# Minibinder design against a transposase IS200-like domain-containing protein

The target was a transposase IS200-like domain-containing protein.

Target sequence: MSRYRRMYVPGGTYFFTVNLAERGSDLLLREINLLRSAYAAAIKEHPVRCEAMVILPDHLHAVWTLPSDDADFSIRWQKIKTAFSKNCPSVGSPNESKRRKGERGIWQRRFWEHCIRDQADFAAHVDYCHWNPVKHGFVERPEDWPFSTMQRRVGETHA

Starting binder sequence: MRRVLRRVRRFARRVIRRILRRARGYIVRAIIVSLRIYPNPKNPGTYIIELRIVVVKRSKRTGKLKIKVYVYRFPVPAEDLQ

A model of the two together, with the target as the first chain:
């Protein structure tokens, strides 16, 4: 039996990878408005600073800095996944092991985290988020991918 | 503002129709349309309305996912946004 454990650092900065269960899915883009709503609701309840984020068709990456008295990134992802899954119309019948807490077999149960060590590590993971759509071949430039914090501009209004 | 946004949305519909006509060989899975409005860095006192159209499609031949992003920018005077 493995003896590894997640590192919980109050106020820590972390890089995450969160995956859909279905490989090659386009669900996160098809339901991007639902995902945005699920994220906003979770972050309103459990604040976190988003340093970088990117949404791909079947997974996402985020760099978060947690509040100084808080290490619970797990509750945040749980709330996001549950709210998304609860309202998602395009899932087939989930198996029984994935139905608890509103999950419908949409997400892999496990997400991956990396505790950011220093400023160089931080910069590399922010760049990873922004360049990831280019790495996947979806766009030629990071600024062309709309589902990324790379798109943020001063004075921007979303219509 | 309502008049300029209506014109941009009509343009978006024309672009989408053209994209769909040219999608032979693909199954179109989603089309995601968004608008952003921000100050025009080249002409202070004006704004850019940026229309983005994302087409999510799969090749009928290979099943590979292909995503195409179309970006259109419309400079407008600030008074058009009130």

All structures and binding outcomes described here were predicted by computer, and none was measured.

## 1. I67V

The replacement I67V, in the binder's third strand, ranked worse than the starting sequence, which remained the parent. Ile67 had rested against target Pro57, Phe138 and Trp145, and the mutant could not be placed reliably on the target. Valine is one carbon shorter and may have filled this hydrophobic patch less well.

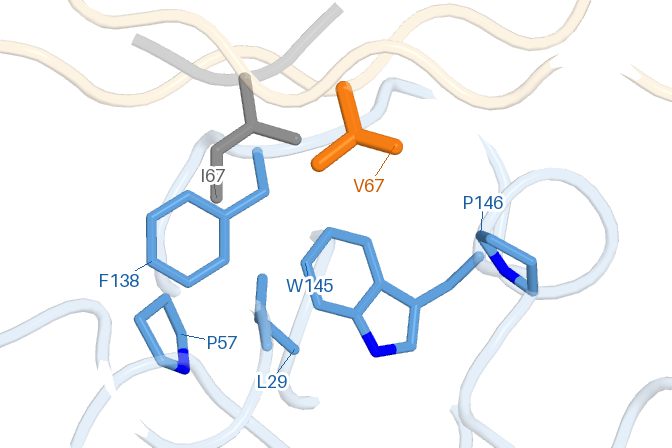
I67V beside target Leu29, Pro57, Phe138, Trp145 and Pro146, with the old side chain in gray, the new one in orange and target residues in blue. Here and below, any dashes link polar atoms that lie close in one sampled model; only those that persist from model to model count as bonds in the text.

## 2. V54W

V54W, in the second strand, ranked far worse than the parent sequence and was dropped. Val54 had packed against Pro146 and Phe147 in a target loop, whereas the mutant had no dependable binding mode. Tryptophan was probably too bulky for the space.

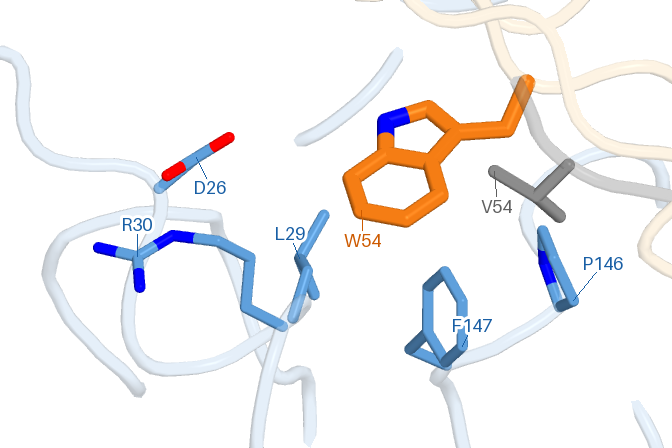
V54W with target Asp26, Leu29, Arg30, Pro146 and Phe147.

## 3. R29Y

The first-strand mutant R29Y ranked far worse and was discarded. Arg29 had formed a salt bridge with target Asp26, although it also lay near the positive charge of target Arg30. With tyrosine, the binder's placement became uncertain. A rigid, neutral ring cannot keep the salt bridge and may have fitted poorly against this helix.

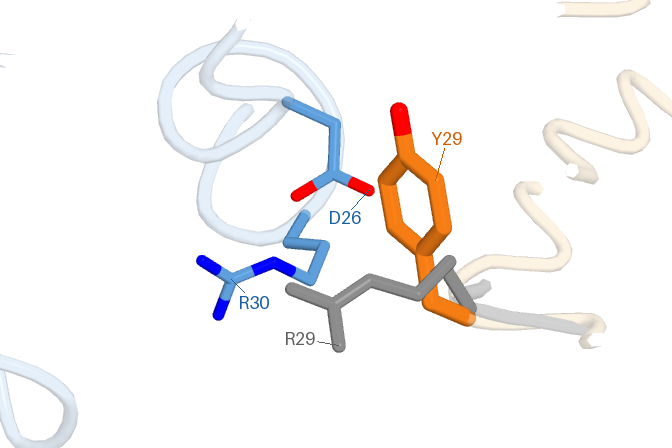
R29Y, overlaid on the parent's pose, with target Asp26 and Arg30.

## 4. P39F+E50T+V56H

This mutant combined P39F in the first strand with E50T and V56H in the second. It ranked far worse, leaving the parent sequence unchanged. Pro39 had only grazed target Val154, as Glu50 had target Gln151, while Val56 had packed against target Asp26 and Leu29. No trustworthy complex emerged. A polar ring at position 56 is a plausible cause, but the replacements were not tested separately.

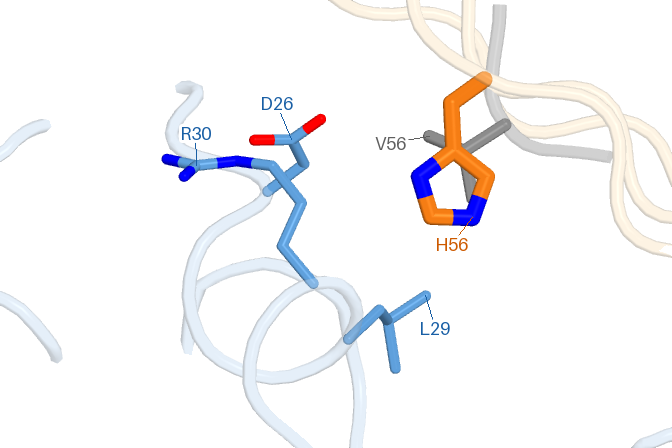
V56H with target Asp26, Leu29 and Arg30.

## 5. R29N

R29N ranked better and became the parent sequence. Asn29 exchanged the salt bridge to target Asp26 for a hydrogen bond and packed against both Asp26 and Arg30. A small, neutral amide probably relieved the repulsion from Arg30 while keeping a polar link, without the bulk of tyrosine.

Elsewhere, binder Arg52 gained a hydrogen bond to the backbone of target Glu143 and contact with Asp144. Binder Arg73 came near the like charge of target Arg141.

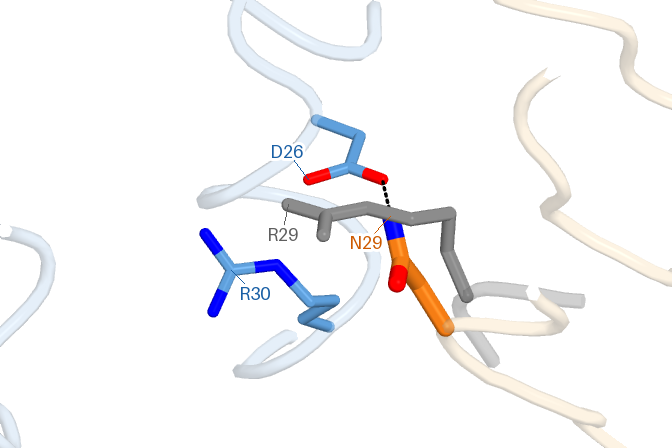
R29N with target Asp26 and Arg30.

## 6. V33P

With V33P in the first strand, the design ranked better, and the replacement was carried forward. Neither valine nor proline touched the target consistently, and binder Tyr38 lost its contact with target Val154, so the contacts did not explain the gain. Proline restricts the backbone and may have acted through the shape of the strand.

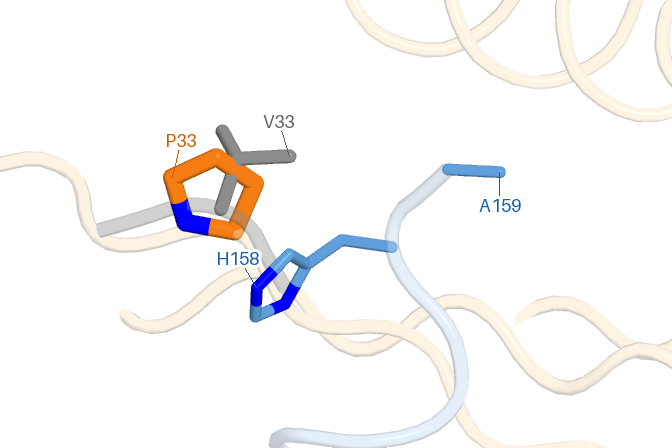
V33P with target His158 and Ala159.

## 7. I49V+V56L+I67V

The second-strand replacements I49V and V56L came together with I67V in the third strand. The mutant ranked better, and all three entered the parent sequence. Position 49 had no persistent target contact before or after. Leu56 kept valine's packing against target Asp26 and Leu29 and also reached Arg30, which binder Ala30 no longer touched. Val67 held on to target Phe138 and Trp145 but lost Pro57.

Binder Arg36 also gained a hydrogen bond to the backbone of target Glu143, while target Asp144 picked up packing from binder Val71 and a salt bridge from binder Arg73. I67V alone had ranked worse in mutant 1, so its cost was apparently outweighed or absent in this background. Leucine's longer reach may have helped, but no single replacement can be credited.

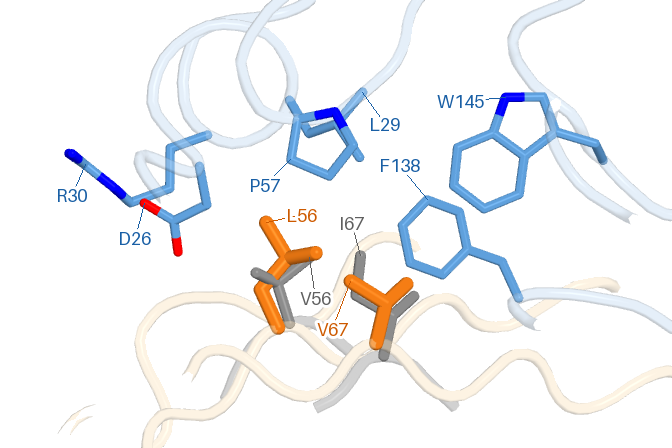
I67V and V56L with target Asp26, Leu29, Arg30, Pro57, Phe138 and Trp145.

## 8. R52S

The second-strand replacement R52S ranked better and was kept. Arg52 had hydrogen-bonded to the backbone of target Glu143 and lain against Asp144 and Pro146, whereas Ser52 only brushed Pro146. Losing these contacts does not account for the improvement. Removing a long, positive side chain may have eased crowding or repulsion on an arginine-rich binder surface.

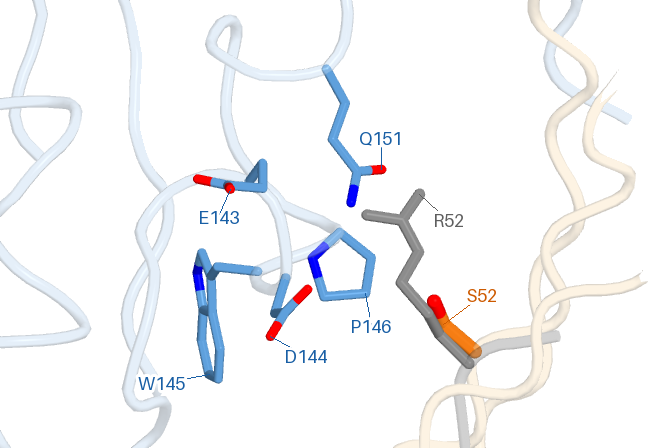
R52S with target Glu143, Asp144, Trp145, Pro146 and Gln151.

## 9. L65R

L65R, in the third strand, ranked far worse, so the parent sequence kept Leu65. The leucine had sat against target Asp26 and Pro57. Arg65 instead lay along target Ser25 and Asp26 and hydrogen-bonded to the backbone of Gly24, while binder Arg58 lost its own bond to that backbone. The mutant seems to have given up a close hydrophobic fit for a hydrogen bond the binder already had.

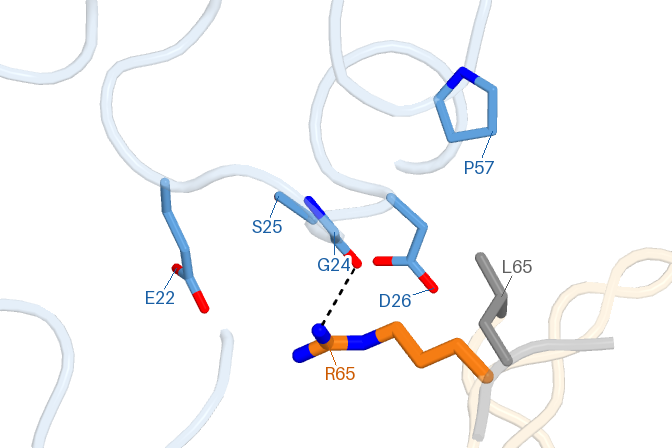
L65R with target Glu22, Gly24, Ser25, Asp26 and Pro57.

## 10. E50K

Reversing a second-strand charge with E50K left the ranking about the same, and the replacement was not adopted. Glu50 had made only glancing contact with target Glu143 and Gln151. Lys50 formed a hydrogen bond to the backbone of Glu143, which perhaps added little because water competes for such bonds at the edge of an interface.

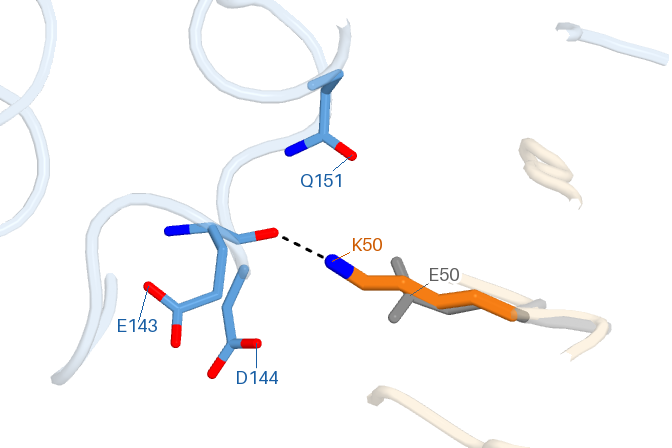
E50K with target Glu143, Asp144 and Gln151.

## 11. L56Y

The L56Y mutant ranked far worse and was set aside. Leu56 had fitted against Asp26, Leu29 and Arg30 on a target helix, but tyrosine gave no convincing bound arrangement. Together with the histidine in mutant 4, this suggested that the site suits aliphatic side chains better than rigid rings bearing polar groups.

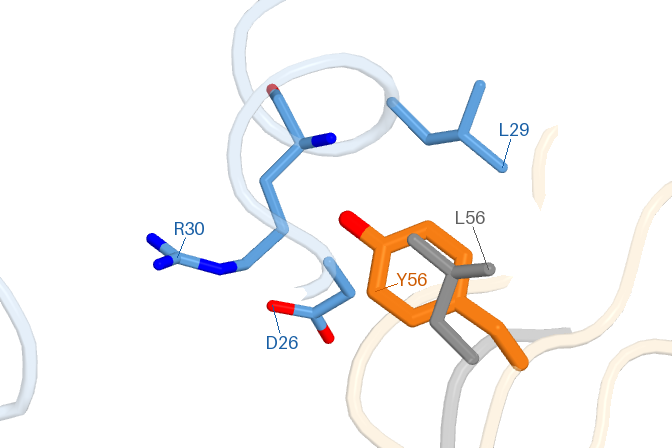
L56Y with target Asp26, Leu29 and Arg30.

## 12. R73E

R73E, in the third strand, ranked worse than the parent sequence and was not retained. Arg73 had made a salt bridge with target Asp144 while lying near target Arg141. Glu73 lost that bridge and scarcely reached Arg141, and binder Glu50 now sat near the like charge of Asp144. Pairing with Asp144 apparently mattered more than avoiding repulsion from Arg141.

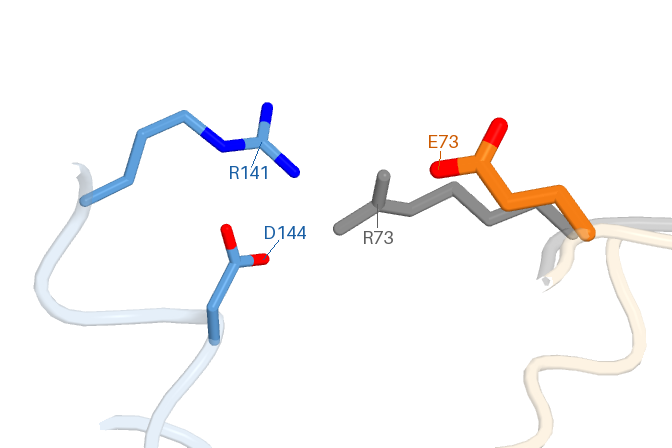
R73E with target Arg141 and Asp144.

## 13. P39R

The first-strand mutant P39R ranked about level with the parent sequence, which stayed as it was. Pro39 had by now come to rest against Gly155, in a loop near the target's C-terminus. Arg39 made no lasting target contact, suggesting that this packing contributed little.

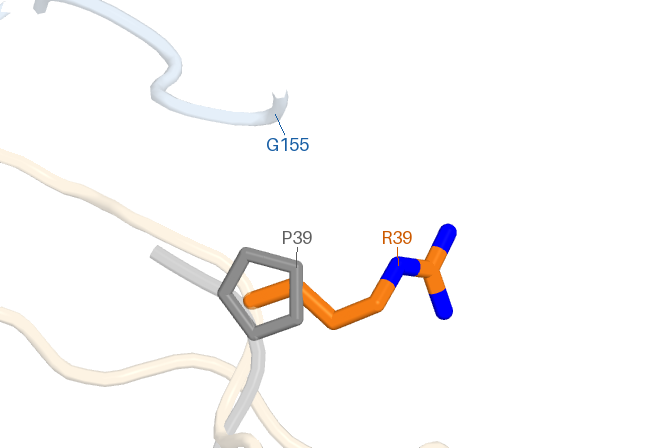
P39R with target Gly155.

## 14. P39E

P39E made no real difference to the ranking, and proline was retained. Glu39 only skimmed target Gly155, where Pro39 had packed. With either charge tolerated, the side chain at this position appeared to matter little.

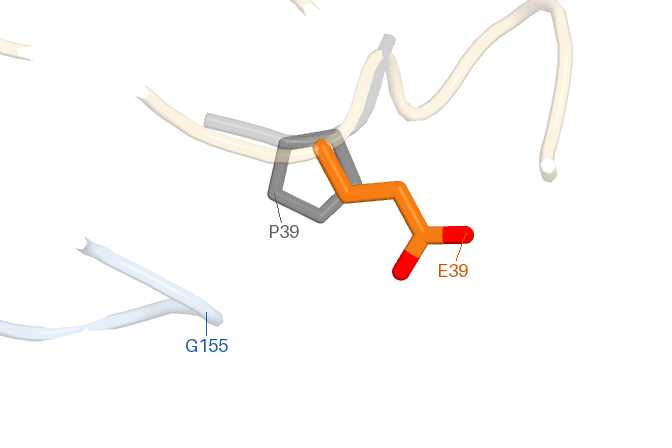
P39E with target Gly155.

## 15. L65F

With L65F, the design ranked far worse, and the parent sequence stood. Phe65 touched target Asp26 and Pro57 just as Leu65 had, so the contacts alone gave no explanation. Since arginine had also fared badly here, the site probably depends on leucine's size and branched shape as well as its hydrophobicity.

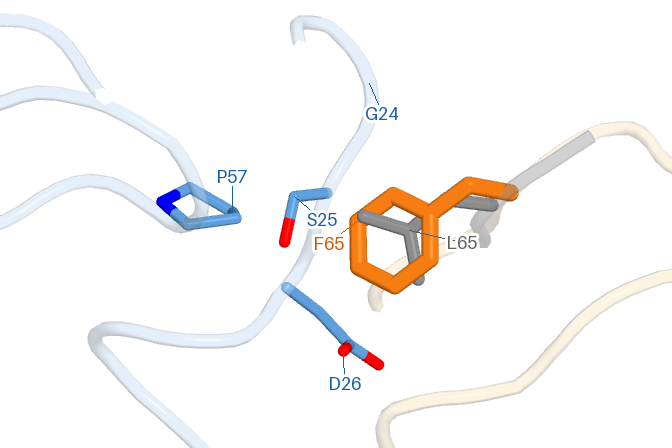
L65F with target Gly24, Ser25, Asp26 and Pro57.

## Final design

The best design carried R29N+V33P+I49V+R52S+V56L+I67V. It ranked far better than the starting sequence, and its interface was predicted with confidence.

Final binder sequence: MRRVLRRVRRFARRVIRRILRRARGYIVNAIIPSLRIYPNPKNPGTYIVELSIVVLKRSKRTGKLKVKVYVYRFPVPAEDLQ

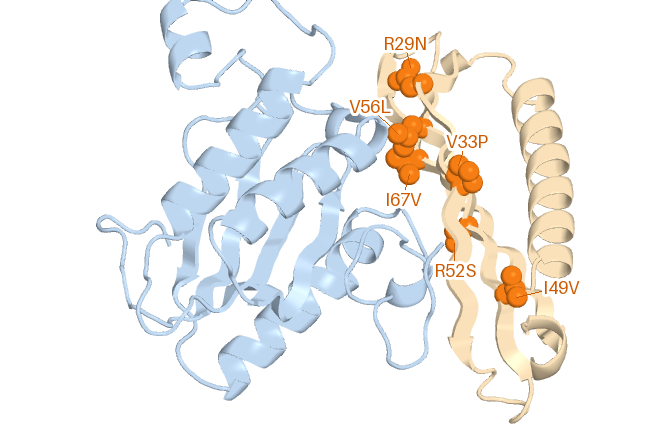
The final complex, with the target in pale blue, the binder in pale orange and the side chains that differ from the start as orange spheres.

## What this target wants from a binder

The predictions favored a sheet presenting small and medium aliphatic side chains. Binder Ile32 and Val54 shared target Phe147, Leu56 lay against the target helix at Asp26, Leu29 and Arg30, and Leu65 met target Asp26 and Pro57. Binder Val67 and Val69 covered target Phe138, Val139 and Trp145, although valine at position 67 was favored only alongside other replacements.

Around this core, the preferred design had a small, neutral Asn29 bonding to target Asp26 and a positive Arg73 pairing with target Asp144. Binder Arg58 bonded to the backbone of target Gly24, and binder Arg36 engaged target Glu143 and Glu156. Binder Leu35 and Ile37 made backbone hydrogen bonds to target Ala159 and Thr157, respectively. Pro33 and Ser52 in the binder were each favored despite little or no target contact, while positions 39 and 50 tolerated either charge.

The predictions argued against aromatic rings at binder positions 29, 54, 56 and 65, against arginine at 65, and against a negative charge at 73.